User: An aspartate in a loop of this bacterial DUF2442 domain-containing protein meets arginine and tyrosine side chains from an 82-residue minibinder. What happens as the binder is mutated?

Target: MLPRVSHILANDDYTIKITFSNNEKKVYDCTKILKIEIFNELQDINYFKQARVKDGTIVWPHEQDICPDTLYLDAKEI

Starting binder: MIIKKYKGIDLGPFRIIIRQEFDPKKGSSKLTMFVRKKSTNEYKAVGEKEVEAEEDADIDVTFNAPFAGGNITVTVNLKDVK

Backbone model:
Amino acid sequence: MLPRVSHILANDDYTIKITFSNNEKKVYDCTKILKIEIFNELQDINYFKQARVKDGTIVWPHEQDICPDTLYLDAKEI
Amino acid sequence: MIIKKYKGIDLGPFRIIIRQEFDPKKGSSKLTMFVRKKSTNEYKAVGEKEVEAEEDADIDVTFNAPFAGGNITVTVNLKDVK
């Protein structure tokens, strides 16, 4: 099982700094998913910054979530 | 004036989001079902229903839609959508 999300910090540039369960730190670029309809409201930066950790991934208030394996595999190492 | 509410559902290998768009002037909602495989971020809109009822009516709405080589059937009650 790949590492899961432990802690996040959402940045003003639509990236999220992620600490994973194995203590690796990576940055995930959310700009790619903004074109998918259910993620469109993430373009509001105040809404984007309401991201929280749930069940080892990232979730927004209207139930948008991200595949946790995609977070680990696609995020860039710091 | 359109009020938007959402319900997330986990169904086996799928993640589902139901979006309710209630128009108080018409007294009706449009509900859209979005589905992704849990292995991807690729949500697709796969079903749509229109319901003439109060925003939080005790009414079940059932979606049955093809997805990923099979069918997904989901029932949601409007009172359970936030």
């Amino acid at each position: 099982m790949l590492p899961r999300v432990s802690h996040i910090l959402a940045n003003d540039d639509y990236t999220i700094k992620i600490t994973f369960s194995n203590n690796e730190k990576k940055v995930y670029d959310c700009t790619k998913i903004l074109k998918i309809e259910i993620f469109n409201e993430l373009q509001d930066i105040n809404y984007f910054k309401q991201a929280r950790v749930k069940d080892g991934t990232i979730v927004w208030p209207h139930e948008q979530d991200i595949c946790p394996d995609t977070l680990y595999l696609d995020a860039k190492e710091i | 004036m359109i009020i938007k509410k959402y319900k997330g559902i986990d169904l086996g290998p799928f993640r589902i989001i139901i979006r309710q768009e209630f128009d108080p002037k018409k007294g009706s909602s449009k509900l859209t079902m979005f589905v992704r495989k849990k292995s991807t971020n690729e949500y697709k809109a796969v079903g749509e229903k229109e319901v003439e009822a109060e925003e939080d009516a005790d009414i079940d709405v059932t979606f049955n839609a093809p997805f990923a080589g099979g069918n997904i059937t989901v029932t949601v009650n409007l009172k359970d959508v936030k």

Reply: That aspartate is the target's D65, which lies beside E63, with I38 and F39 on a nearby helix. The structures and binding effects here are all computed, not measured, and may be mistaken. Each trial mutates the binder and is compared with the parent sequence, the best design so far.

User: Binder R15, on the second strand, forms salt bridges with target E63 and D65 and hydrogen-bonds to the E63 backbone. What does R15→F do?

Reply: Predicted binding is far weaker, and no reliable pose emerges. Phenylalanine offers neither charge nor a hydrogen-bond donor, which probably leaves this acidic loop unsatisfied.

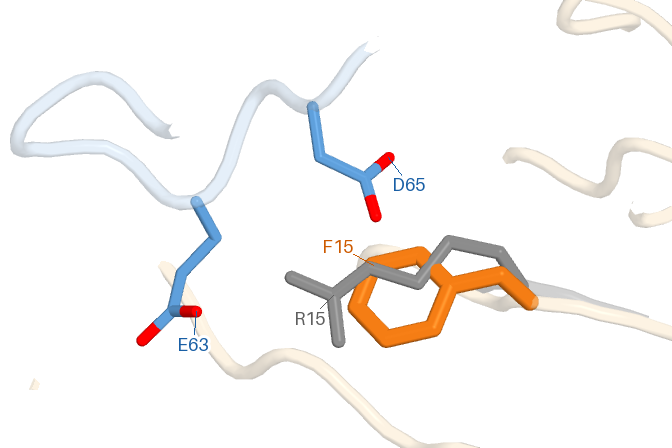
R15→F near target E63 and D65, with the old side chain gray, the new one orange and target residues blue. Dashes in these pictures mark polar contacts in a single prediction; a bond that most other predictions lack is treated as absent in the text.

User: Loop residue N41 rests on target I66 and hydrogen-bonds to the C67 backbone. How about N41→L?

Reply: The modelled interface deteriorates. Leucine lies against target I33 and I66, but the extra hydrophobic contact apparently cannot replace the hydrogen bond.

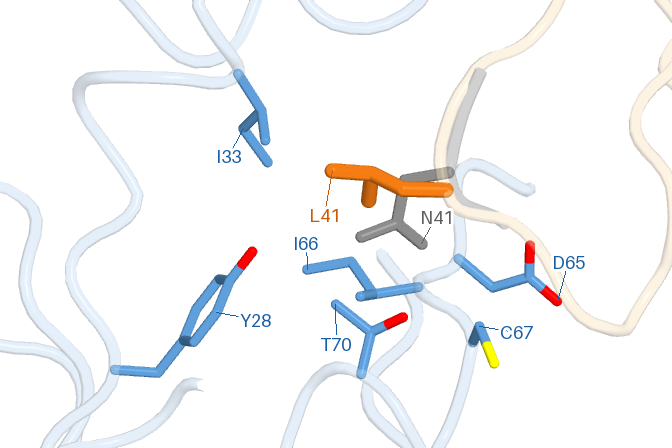
N41→L with target I33, I66 and C67.

User: Y43, in the same loop, covers target I38 and F39 and hydrogen-bonds to D65. And Y43→L?

Reply: It is predicted to be very harmful, leaving the binder's placement uncertain. Leucine stays hydrophobic but likely lacks the reach and hydroxyl to serve both patches.

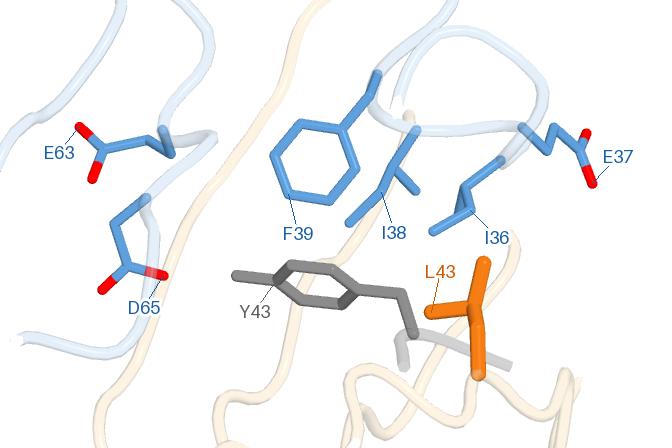
Y43→L with target I38, F39 and D65.

User: On the strands, Y6 leans on target H62, and F34 on target E37 and I38. What of Y6→F with F34→V?

Reply: The modelled interface deteriorates sharply. F6 still meets H62, while V34 only grazes I38. Lost cover over the helix is a plausible cause, though the mutations are not tested separately.

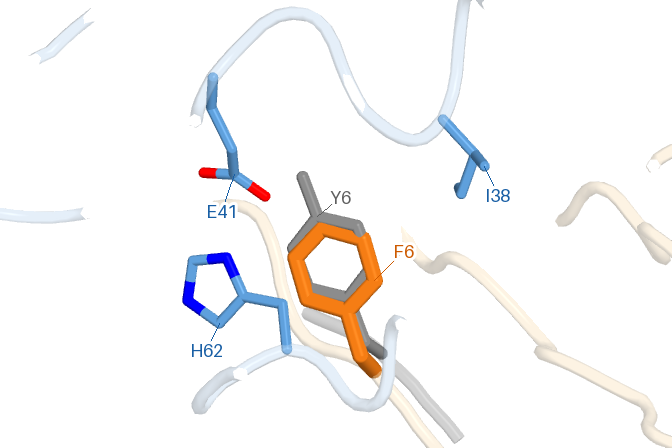
Y6→F with target I38, E41 and H62.

User: Loop residue E42 just brushes target I36. What if E42→K accompanies Y43→R, replacing the ring on target I38 and F39?

Reply: Predicted binding is much weaker, with no dependable pose. Positive charge might seem suited to an acidic site, but arginine is probably a poor substitute on that hydrophobic patch. The lysine may also contribute.

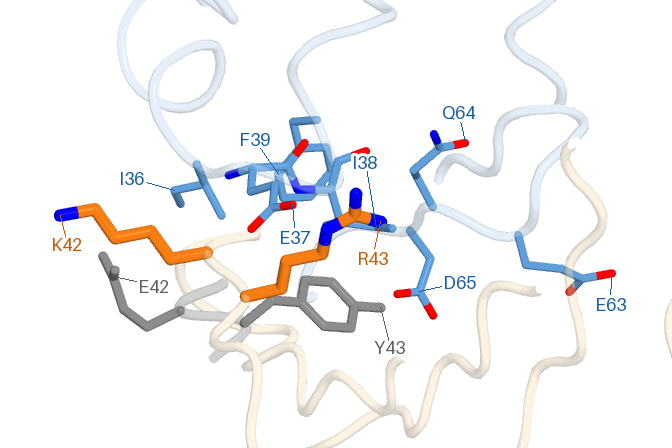
Y43→R and E42→K laid onto the parent's pose, with target I36, I38, F39 and D65.

User: R36, on the third strand, has a salt bridge to target D65. What follows from R36→L?

Reply: This is predicted to be highly harmful. The binder shifts, L36 hardly reaches target T70, and binder R15 loses its bonds to target E63. The R36 salt bridge seems to help position the whole binder.

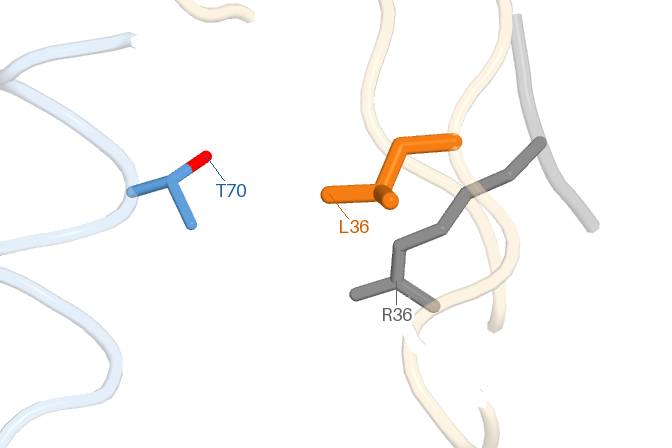
R36→L near target T70, with the old binder laid onto the new pose.

User: Loop residue K38 skims target C67, whose backbone N41 bonds to. What about K38→L with N41→Q?

Reply: Predicted binding is weaker. L38 remains peripheral, while Q41 hydrogen-bonds to target Y28 and touches T70, giving up I66 and C67. The longer amide may fit less well, although K38→L could share the blame.

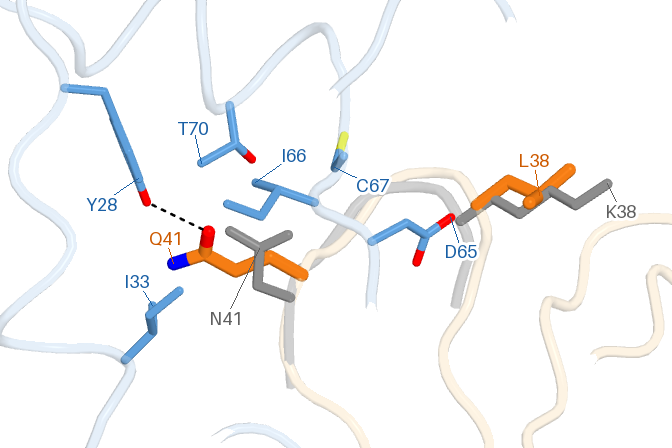
N41→Q and K38→L with target Y28, I66, C67 and T70.

User: How do Y6→M, at target H62, and Y43→W, at target I38, F39 and D65, fare together?

Reply: The modelled interface deteriorates. M6 touches target H62 and Q64, and W43 keeps the hydrophobic contacts but loses the D65 hydrogen bond. That loss may matter, but neither mutation is isolated.

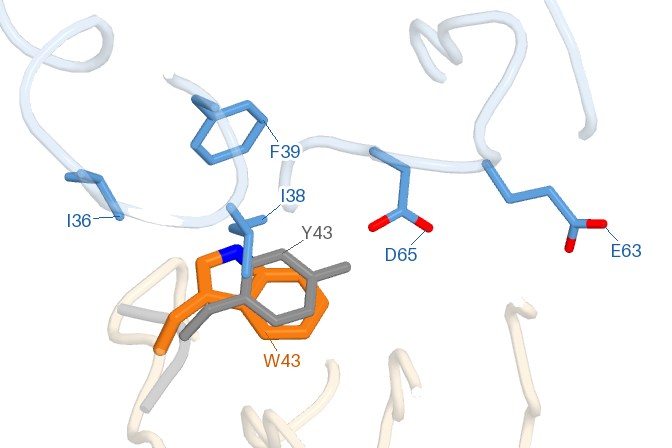
Y43→W with target I38, F39 and D65.

User: Back at the arginine bridging target E63 and D65, what does R15→Q give?

Reply: Far weaker predicted binding, and no trustworthy pose. Glutamine can donate hydrogen bonds but is shorter and neutral, so polarity alone seems insufficient.

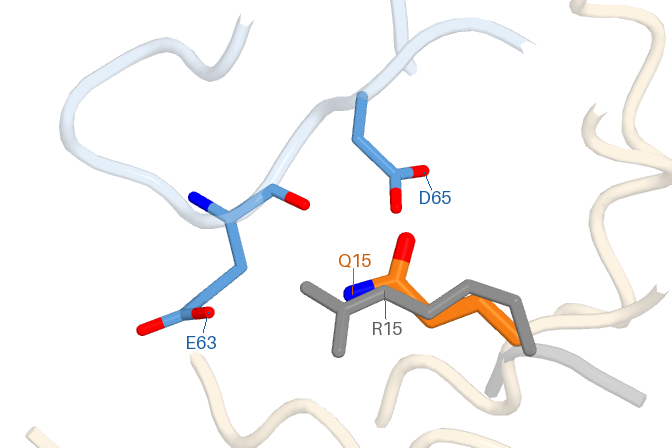
R15→Q laid onto the parent's pose, with target E63 and D65.

User: G27, on the third strand, has no lasting target contact. And G27→Q?

Reply: It is predicted to be harmless but no help, probably because glutamine also stays clear of the target. The parent sequence is unchanged.

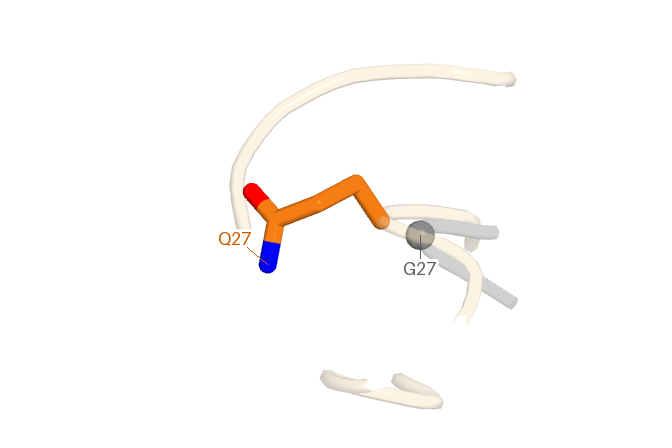
G27→Q, with no target residue close enough to draw.

User: I17, on the second strand, packs against target I38 and E63, and loop residue S39 grazes target C67 and T70. What about I17→T plus S39→E?

Reply: The modelled interface deteriorates badly. T17 still touches I38 and now bonds to the E63 backbone, while binder R15 loses that bond. E39 stays marginal. Either a disturbed R15 or added negative charge near an acidic site could be responsible.

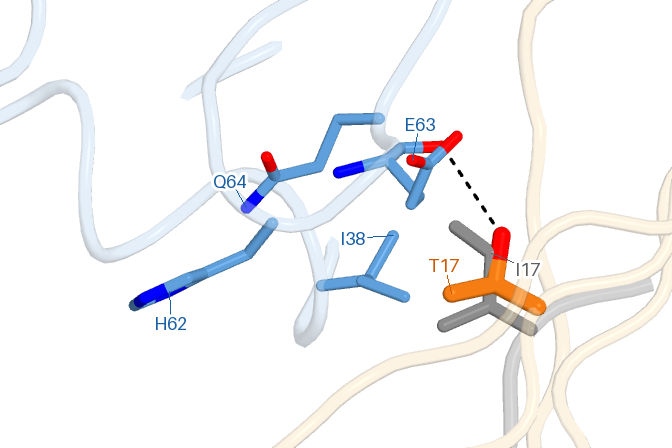
I17→T with target I38 and E63.

User: What does E42→F do to the faint contact with target I36?

Reply: Predicted binding is about the same, so the mutation is not kept. The ring does settle against I36, suggesting that packing at this edge adds little.

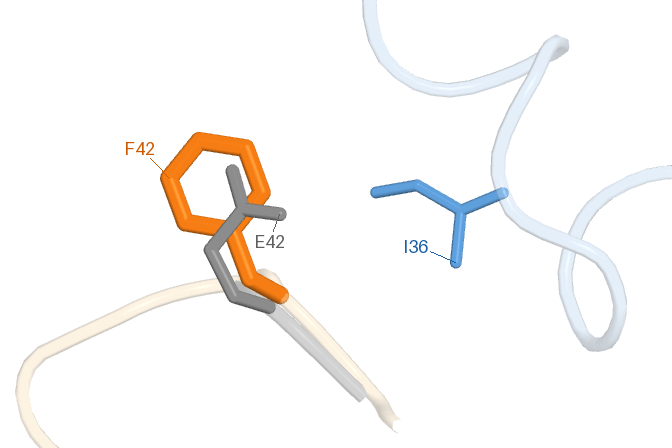
E42→F with target I36.

User: E55 sits in a loop without steady target contact. What about E55→P?

Reply: It is predicted to be helpful and joins the parent sequence. Proline makes no steady contact either, so the contacts do not explain the gain. It might stiffen the loop.

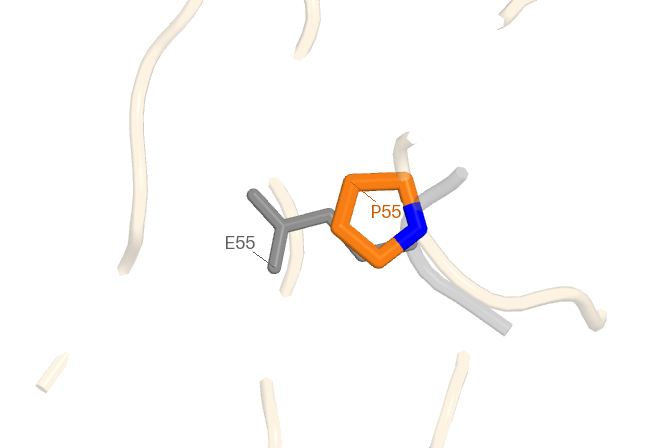
E55→P, with no target residue close enough to draw.

User: G8, on the first strand, lightly touches target E63, and N41 holds target I66 and C67. How does G8→T with N41→S turn out?

Reply: Predicted binding is much weaker. S41 keeps those contacts and adds a hydrogen bond to target T70. However, T8 presses on E63, and binder R15 and I17 lose their salt bridge and packing there, respectively. Crowding by threonine is a possible cause, though serine cannot be cleared.

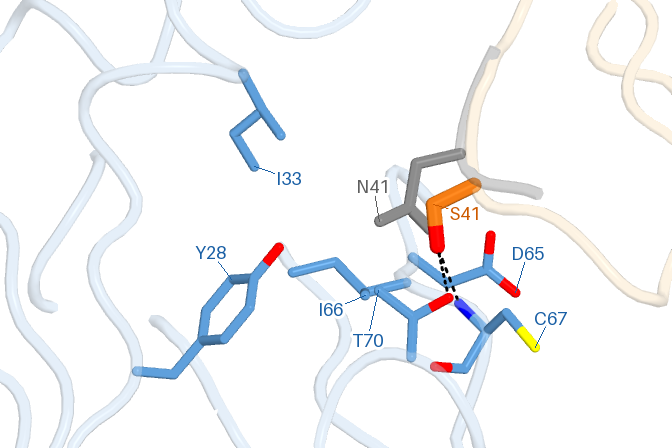
N41→S with target I66, C67 and T70.

User: And R15→L, at target E63 and D65, with E42→A, beside target I36?

Reply: The pair is predicted to be severely harmful, with no settled pose. As with the other replacements for R15, losing the charge is the likely reason, though alanine's part is unknown.

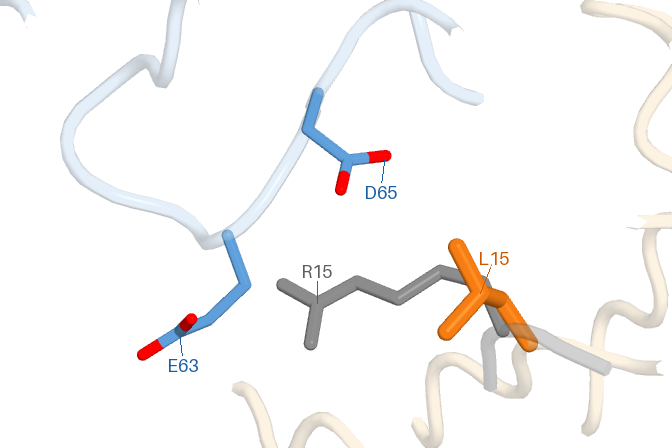
R15→L with target E63 and D65.

User: S39 skirts target C67 and T70, while E50, on the fourth strand, has no steady contact. What of S39→T with E50→Y?

Reply: The modelled interface improves, and both are carried forward. T39 remains marginal and Y50 makes no steady contact, but binder N41 gains a hydrogen bond to target T70. The loop may sit better, though neither mutation can be credited alone.

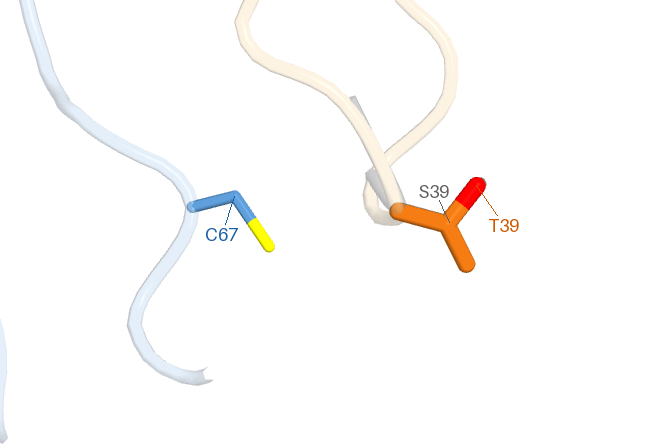
S39→T with target C67.

User: Which design is best overall?

Reply: The one carrying S39→T, E50→Y and E55→P. Its predicted binding is far stronger than the starting binder's, and its interface is confidently modelled. It keeps the main original contacts, with N41 also hydrogen-bonding to target Y28 and T70.

Final binder: MIIKKYKGIDLGPFRIIIRQEFDPKKGSSKLTMFVRKKTTNEYKAVGEKYVEAEPDADIDVTFNAPFAGGNITVTVNLKDVK

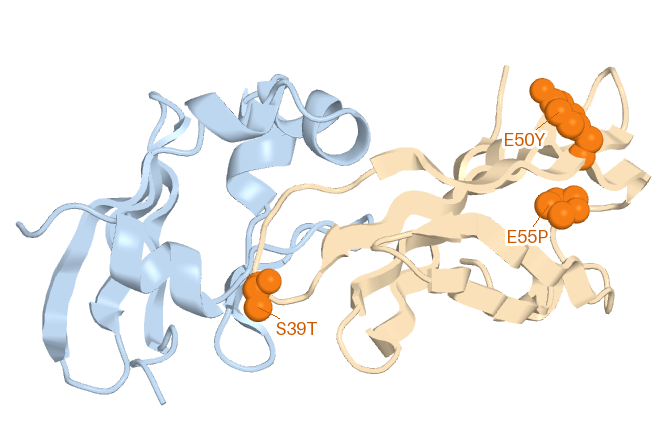
The final complex, with the target pale blue, the binder pale orange and side chains that differ from the start as orange spheres.

User: So what does this target want from a binder?

Reply: The predictions favor long, positively charged side chains against its acidic loop: binder R15 for target E63 and D65, and binder R36 for D65. They favor tyrosine at binder position 43, with its ring on target I38 and F39 and its hydroxyl at D65. Asparagine at binder position 41 suits the target's C67 backbone.

Evidence from paired mutations is less certain, but it supports bulky hydrophobic binder residues, I17 and F34, over target I38, and a small G8 beside target E63. Binder Y6 on target H62 is never changed alone, and the salt bridge from binder R19 to target E37 is untested.

Avoid neutralizing R15 or R36, or trading hydrogen bonds for hydrophobic bulk. The predicted gains come from positions at or beyond the edge of the interface, with its central contacts left intact.